# Designing a minibinder against a halobacterial DUF6908 domain

The surface this binder covers is a set of strands and adjoining loops on a DUF6908 domain-containing protein from Halobacteria, where acidic side chains lie alongside hydrophobic and aromatic ones. Nothing here is measured in a laboratory: every structure and every effect comes from computation.

The target sequence is: MKVVQEILAQFGIHSIEQMDVNESYTVEVPGYNDLTIEKVGQQQISVAHHYVQRCDLMCDPEIVFRVENGEWVPIEYTQHPRVYQRDEDGLQLNGFIERWDRNLRQQGFVEAAEK

The starting binder, a 93-residue helical protein, is: SPLAELERFLARYMSPEDAREVVEMHRSIEAYPLITPSHVRKFMKKVGERAAKHFGLPDNVTYRVLAEVKERSDGMSLSEIARAVARRLKAEQ

Structure prediction before any mutation:
């Protein structure tokens, strides 16, 4: 997720070790669901779009990455209300992640994070 | 009911309005056909933020408490998690 790493860099975050667990950053772009980047484990970062619905519980999607030596491996995918996948060795999401990364850039999430 | 009991408990650790919102979130999660780790994380964070606001605790303390409760939360119900988070944050004030 290149866009996500660019966004974190704008918040001064250049490695996962600089974040505390549960530390999060949210980027808002009018017309799109908010993007939240959160450290959810010692070596794990969650990237999610959230709907403002049902107490902000809906995500479409959320991917949890294991981050080691700058390598981001998708290990958990959630799309409420019915989709949940986990694979500690890595989910096969490369095409989706590439498209999502491209969409986030075109939608202006990098530019919005500069504030 | 168990949620009414949770709401009365939480009102000692956050505003009555915040306690109602937490219980409504609990009810919303229970209505899902599949409860996920994402649901649990969001619920824990909501409880933690509301109780920490009430006790005037900084984010770093709040996040440390959330991580501590998460580490021992295996097998706990949402109600048990909420009570554990609230009690631990009060102990930090």
């Amino acid at each position: 997720m290149k866009v996500v790493q660019e966004i974190l860099a704008q918040f001064g975050i250049h490695s996962i070790e600089q974040m505390d667990v549960n530390e999060s950053y949210t980027v808002e772009v009018p017309g799109y669901n908010d993007l939240t980047i959160e450290k959810v484990g010692q070596q794990q970062i969650s990237v999610a779009h959230h709907y403002v619905q049902r107490c902000d519980l809906m995500c479409d999607p959320e991917i949890v990455f294991r981050v080691e030596n700058g390598e981001w491996v998708p290990i958990e995918y959630t799309q409420h209300p019915r989709v949940y996948q986990r694979d500690e060795d890595g989910l096969q999401l490369n095409g989706f992640i590439e498209r999502w990364d491209r969409n986030l850039r075109q939608q202006g999430f990098v530019e919005a994070a500069e504030k | 009911s168990p949620l009414a009991e949770l709401e009365r408990f939480l009102a000692r650790y956050m505003s009555p309005e915040d306690a109602r919102e937490v219980v409504e979130m609990h009810r919303s999660i229970e209505a899902y056909p599949l409860i996920t780790p994402s649901h649990v994380r969001k619920f824990m964070k909501k409880v933690g933020e509301r109780a920490a606001k009430h006790f005037g605790l900084p984010d770093n303390v709040t996040y440390r408490v959330l991580a501590e409760v998460k580490e021992r939360s295996d097998g706990m119900s949402l109600s048990e998690i909420a009570r554990a988070v609230a009690r631990r944050l009060k102990a930090e004030q």

The binder's second helix lies against target Cys55 and Leu57, and the loop after it crosses target His80 and Pro81. The third helix presents basic side chains to target Glu38, Glu62 and Glu76, while the fourth reaches target Asn22. Mutations always refer to the binder, and each candidate is built on the working design, the best so far.

## 1. Ile29Met/Lys45Tyr/Leu66Val

With Ile29Met/Lys45Tyr/Leu66Val, the binder is predicted to hold the target more loosely. Originally Ile29 rests on target Leu57, Leu66 grazes target Asn22, and Lys45 bonds to target Asn22, Ser24 and Glu38. Tyrosine cannot replace the salt bridge to Glu38, a plausible cost, but the candidate has no reliable placement and the mutations cannot be separated.

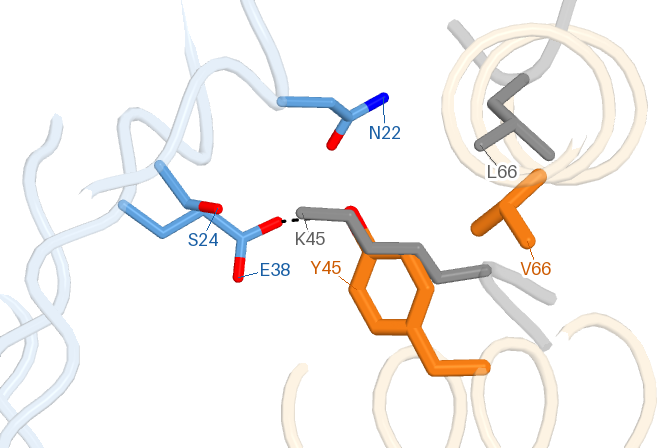
Lys45Tyr and Leu66Val near target Asn22, Ser24 and Glu38, with old side chains gray, new ones orange and target residues blue. Throughout, dashed lines are the polar contacts of just the one model drawn; only those that persist from model to model count as bonds in the text.

## 2. Ser28Tyr/Thr36Asn

In the Ser28Tyr/Thr36Asn candidate, predicted recognition is poorer than in the working design. Ser28, on the second helix, only brushes target Arg54 and Leu57, while loop residue Thr36 sits against target Thr78 and hydrogen-bonds to His80. Asparagine lacks threonine's methyl group and tyrosine adds bulk. Either might matter, but the new contacts are uncertain.

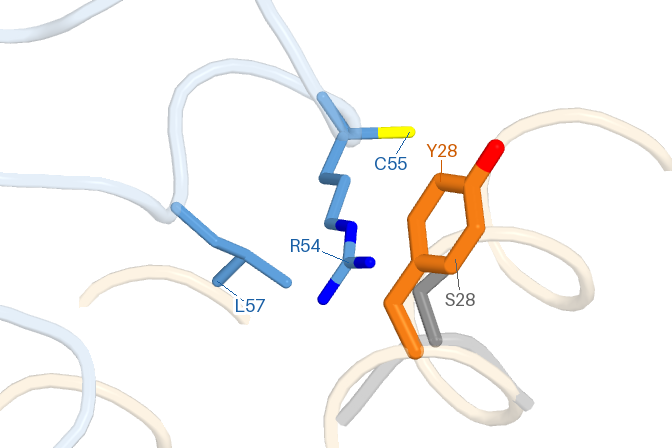
Ser28Tyr beside target Arg54, Cys55 and Leu57.

## 3. Pro33Tyr/Pro37Lys/His39Tyr

The predicted effect of Pro33Tyr/Pro37Lys/His39Tyr is a looser hold. Pro33 lies against target Pro81 and Arg82, Pro37 against target Tyr84, and His39 touches target Leu57 and hydrogen-bonds to His80. No dependable complex emerges. Removing the prolines may relax the loop and the start of the third helix, and tyrosine may not fit where histidine did.

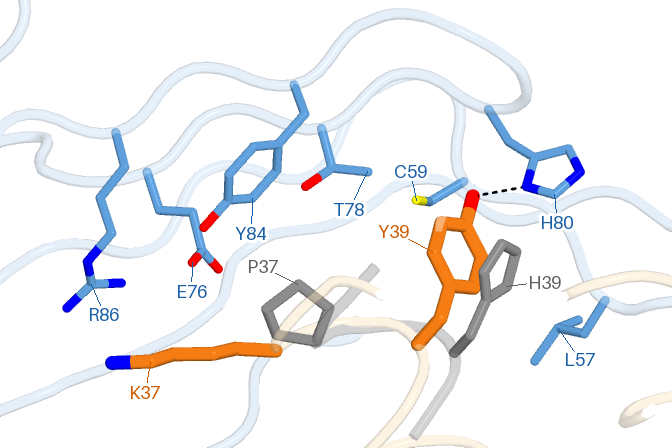
His39Tyr and Pro37Lys near target Leu57, His80 and Tyr84.

## 4. Lys42Arg/Tyr63Gln

Relative to the working design, Lys42Arg/Tyr63Gln weakens the modelled interaction. Lys42, on the third helix, lies along target His50 and Leu57 and pairs with Glu62. Tyr63, on the fourth, covers target Asn22 and Glu23. Arginine keeps the charge but broadens the tip, and glutamine gives up the ring. The resulting arrangement is too uncertain to show which matters.

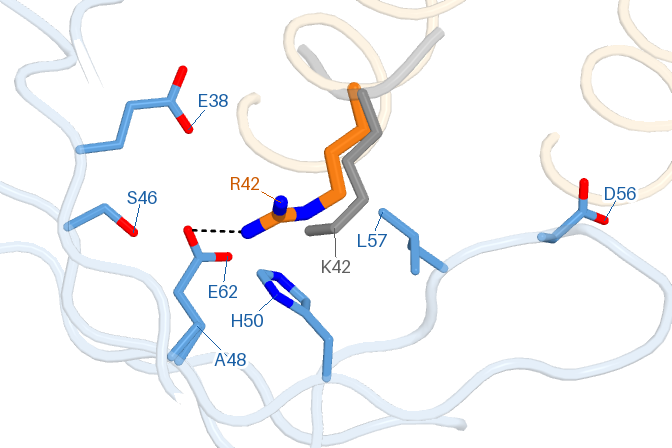
Lys42Arg among target His50, Leu57 and Glu62.

## 5. Pro33Ser/Leu34Met/Lys45Tyr

Pro33Ser/Leu34Met/Lys45Tyr seems to diminish predicted affinity. Serine offers less surface to target Pro81 and Arg82 than proline does, while the neighboring Leu34 has only glancing contacts to lose. The charge facing target Glu38 is again removed, and again no trustworthy placement results, which casts suspicion on Lys45Tyr without isolating it.

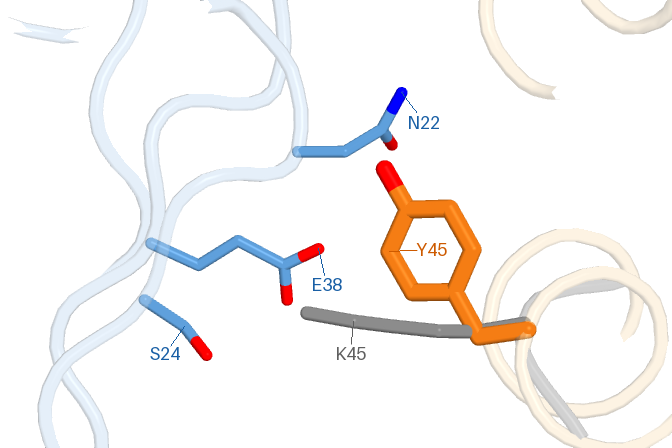
Lys45Tyr near target Asn22, Ser24 and Glu38, with the candidate laid onto the earlier design's pose.

## 6. Glu24Met

Once Glu24Met is introduced, the binder is predicted to bind more tightly. Glu24, on the second helix, has no lasting target contact, whereas methionine settles against target Cys55. Binder Tyr32 also gains contact with target Asp56. A flexible nonpolar chain probably suits the cysteine, and removing a negative charge near an acidic surface may help. This becomes the working design.

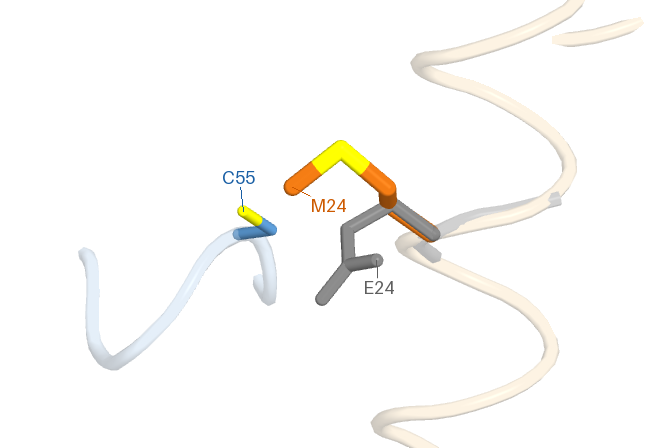
Glu24Met beside target Cys55.

## 7. Tyr32Trp/Arg41His

In the Tyr32Trp/Arg41His candidate, predicted recognition is far poorer. Loop residue Tyr32 lies against target Asp56, Met58 and Pro81, while Arg41 touches target Val40 and forms salt bridges with Glu62 and Glu76. Tryptophan may crowd the loop, and histidine is short and mostly uncharged. Both are inferences, since the binder cannot be placed with confidence.

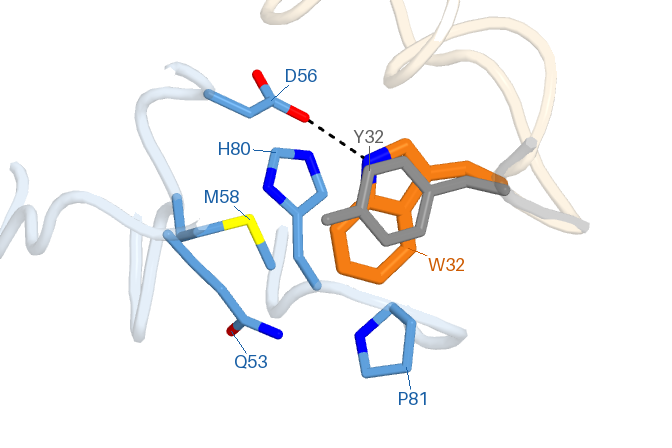
Tyr32Trp near target Asp56, Met58 and Pro81.

## 8. Tyr32Gln/Met44Arg

Tyr32Gln/Met44Arg has the predicted effect of a much tighter hold. Gln32 only skims target Asp56, Met58 and Pro81, where tyrosine made firm contact, and neither residue at position 44 touches the target steadily. Binder Leu34 gains target Arg82, while binder Arg41 loses its bridge to target Glu76.

These contacts do not explain so large a gain. A slimmer residue may let the loop settle, or added positive charge may suit the acidic surface. Both mutations join the working design.

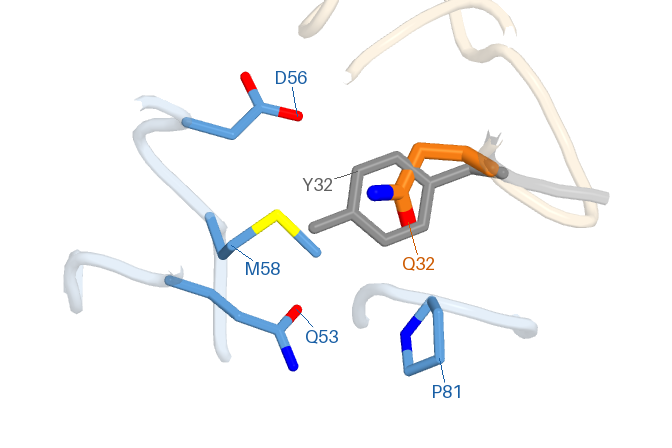
Tyr32Gln near target Asp56, Met58 and Pro81.

## 9. His39Ser/Tyr63Gln

Compared with the working design, His39Ser/Tyr63Gln makes the modelled interaction much weaker. Ser39 still hydrogen-bonds to target His80 but no longer packs against it. Gln63 still touches target Asn22 but loses the backbone hydrogen bond to it and the contact with Glu23. Binder Ser28 and Leu34 also let go of target Asp56 and Arg82, respectively. Polar groups apparently do not make up for the lost rings, though the share of each is unknown.

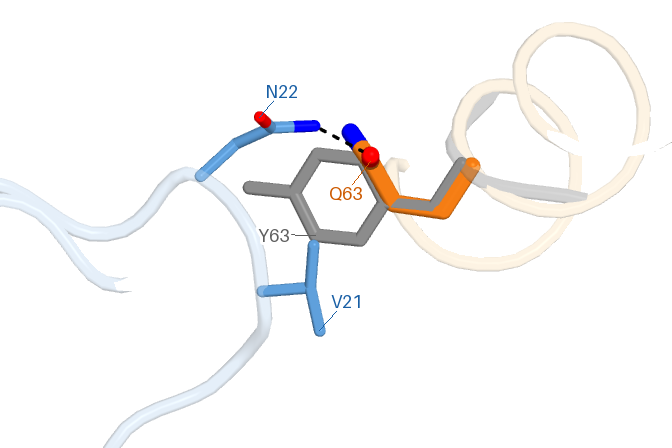
Tyr63Gln near target Val21 and Asn22, with the old binder laid onto the new pose.

## 10. Ser38Ala

Ser38Ala appears to cut predicted affinity sharply. The serine, early in the third helix, hydrogen-bonds to target Glu62. Alanine has no hydroxyl and merely brushes that residue and its neighbors. Binder Ser28 also loses its hydrogen bond to target Asp56, so the cost in this design may reflect both losses.

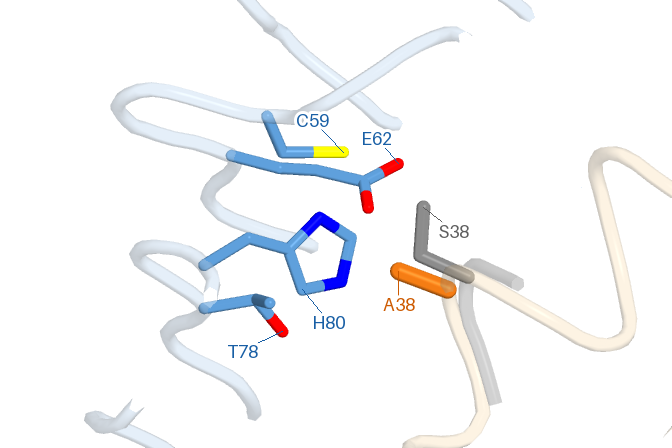
Ser38Ala among target Cys59, Glu62, Thr78 and His80.

## 11. Tyr63Ile

With Tyr63Ile in place, the binder is expected to bind far more loosely. Isoleucine keeps the backbone hydrogen bond to target Asn22 and the contact with Glu23, but trades packing on Asn22 for Asp20. Binder Ala67 also gains target Val21. The contacts alone hardly account for the drop, though a flat ring may cover Asn22 better than a branched chain.

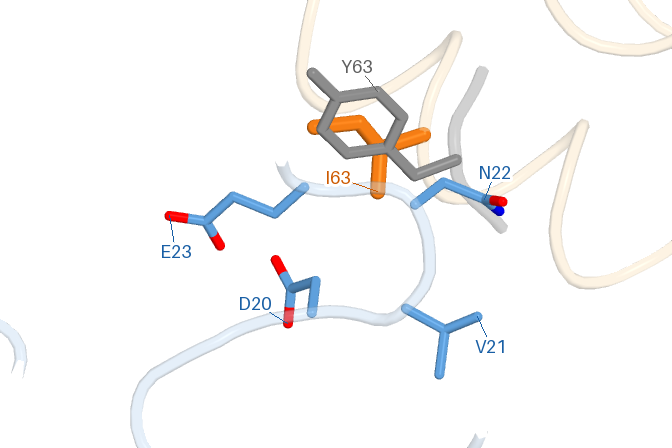
Tyr63Ile beside target Asp20, Val21, Asn22 and Glu23.

## 12. Arg41Ala/Tyr63Met

The Arg41Ala/Tyr63Met candidate shows far poorer predicted recognition. Alanine cannot reproduce arginine's bridge to target Glu62 and offers little to Val40, while methionine removes the ring over target Asn22 and Glu23. No reliable complex remains, and either change could be responsible.

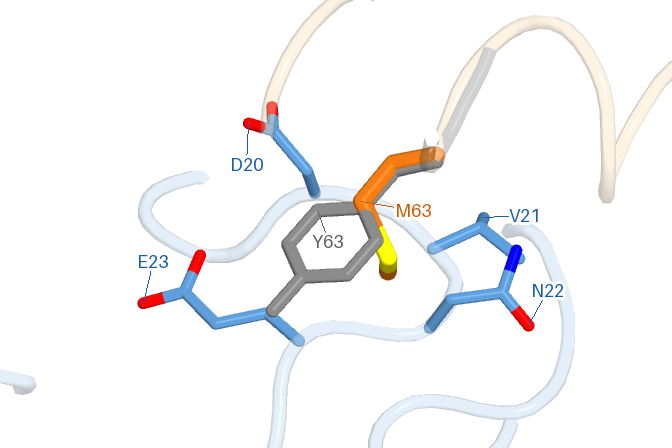
Tyr63Met near target Asp20 to Glu23, with the candidate laid onto the earlier design's pose.

## 13. Ser28Lys

Ser28Lys leaves the predicted hold about the same. The serine's hydrogen bond to target Asp56 disappears, and lysine only grazes target Cys55 and Leu57. Meanwhile, binder Met25 and Ile29 gain contact with target Leu57, and binder Gln32 with target Met58. Added packing may offset the lost bond, and the working design keeps its serine.

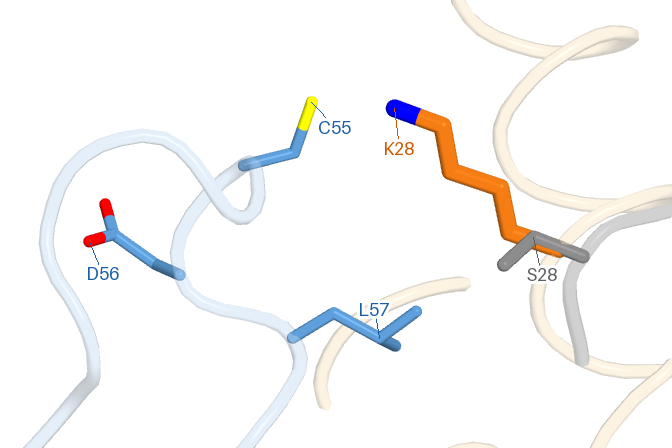
Ser28Lys near target Cys55, Asp56 and Leu57.

## 14. Ser28Glu/Ser38Ala/Ala67Ser

Relative to the working design, Ser28Glu/Ser38Ala/Ala67Ser strengthens the modelled interaction. Position 28 exchanges its hydrogen bond to target Asp56 for a salt bridge with Arg54 and packing on Arg54 and Leu57. Ser67 hydrogen-bonds to target Asn22, which alanine only brushed. Binder Met25, Ile29 and Gln32 gain the same contacts as with Ser28Lys, while binder Lys42 stops packing on target His50.

Ala38 again gives up the bond to target Glu62. Because that mutation is costly alone, the new polar contacts probably compensate, though neither is tested separately. All three mutations are carried forward.

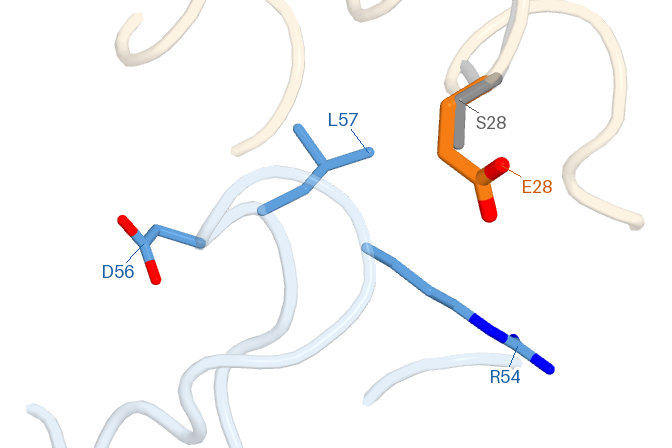
Ser28Glu near target Arg54, Asp56 and Leu57.

## 15. Arg41Tyr/Tyr63Trp

Arg41Tyr/Tyr63Trp seems to lower predicted affinity greatly. Arg41 now bridges target Glu38 and Glu62, which neutral tyrosine cannot do. Tryptophan keeps an aromatic surface for target Asn22 and Glu23 but may be too large. With no credible placement, the two effects cannot be told apart.

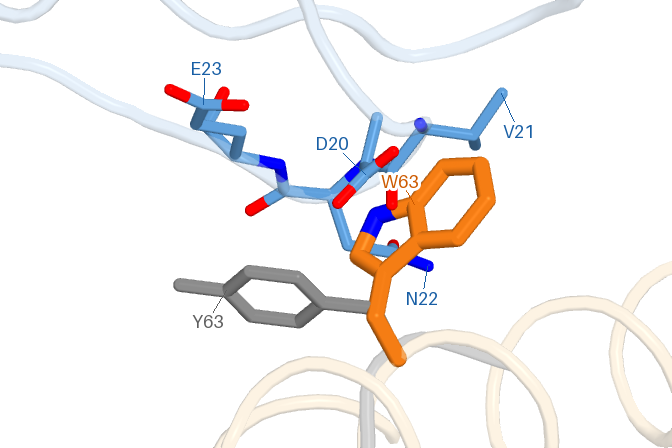
Tyr63Trp near target Asp20 to Glu23, with the candidate laid onto the earlier design's pose.

## 16. Lys45Glu

Once Lys45Glu is made, the binder is predicted to bind far more loosely. Lys45 rests on target Asn22, hydrogen-bonds to its backbone and pairs with target Glu38. Glutamate likely turns that attraction into repulsion, and no dependable complex forms. Together with the Lys45Tyr candidates, this suggests the position needs a positive hydrogen-bond donor.

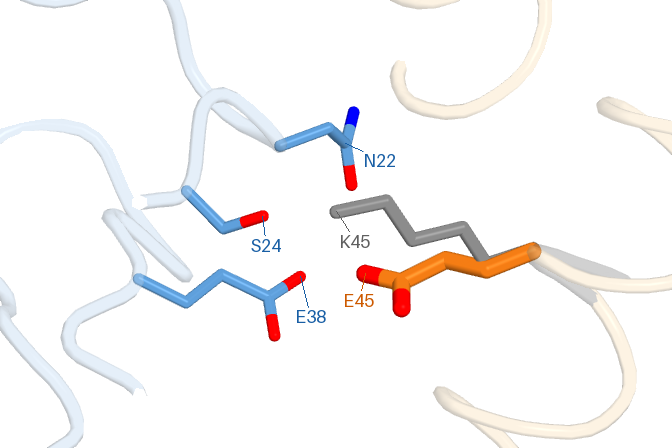
Lys45Glu near target Asn22, Ser24 and Glu38, with the candidate laid onto the earlier design's pose.

## 17. Lys42Arg/Leu66Lys

In the Lys42Arg/Leu66Lys candidate, predicted recognition is much poorer. Arg42 leans on target His50 but loses lysine's hydrogen bond to it and the contact with Leu57. Lys66 touches target Asn22, as leucine did. Binder Arg41 gains a bridge to target Glu76 and binder Ser67 reaches target Val21, but Lys45 and Ser67 both lose their hydrogen bonds to Asn22. Either mutation might have disturbed that network.

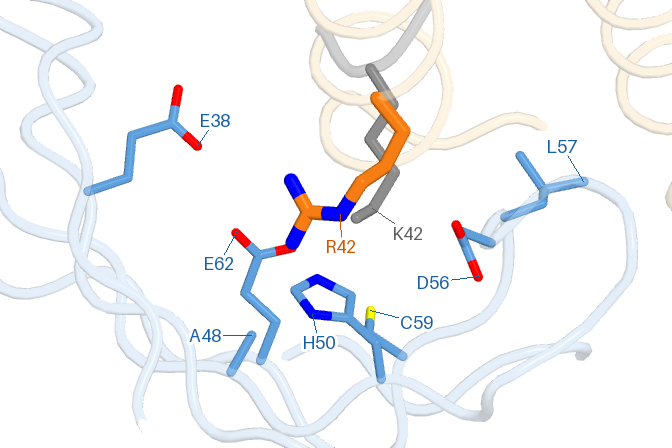
Lys42Arg among target His50, Leu57 and Glu62.

## What this target wants from a binder

The best design is candidate 14, which carries Glu24Met/Ser28Glu/Tyr32Gln/Ser38Ala/Met44Arg/Ala67Ser. Its interface is confidently modelled, and it is predicted to bind far better than the starting design.

Its sequence is: SPLAELERFLARYMSPEDAREVVMMHREIEAQPLITPAHVRKFRKKVGERAAKHFGLPDNVTYRVLSEVKERSDGMSLSEIARAVARRLKAEQ

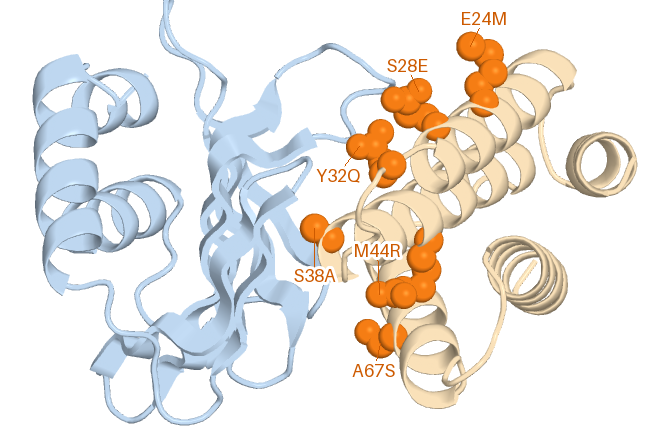
The final complex, with the target pale blue, the binder pale orange and side chains that differ from the start as orange spheres.

The predictions favor positive charge on the third helix, with Arg41 facing target Glu38 and Glu62, Lys45 reaching target Glu38 and Asn22, and Lys42 lying between target His50 and Leu57. Around target Asn22, they favor Tyr63, supported by Leu66 and the hydroxyl of Ser67.

On the second helix, the favored design sets nonpolar Met25 and Ile29 against target Leu57, with Glu28 pairing with target Arg54. Methionine is preferred to glutamate at 24, although its contact with target Cys55 does not persist. Gln32 rests on target Met58, Pro33 and Leu34 on target Arg82, and Pro37 on target Tyr84, while Thr36 and His39 hydrogen-bond to target His80.

The clearest things to avoid, according to the predictions, are reversing the charge at 45, putting isoleucine at 63, and removing the hydroxyl at 38 without compensating contacts. Every other replacement of Tyr63, and every replacement of His39, Arg41 or Lys42, also fares worse, but those come with other mutations, so the case for keeping each residue is less direct.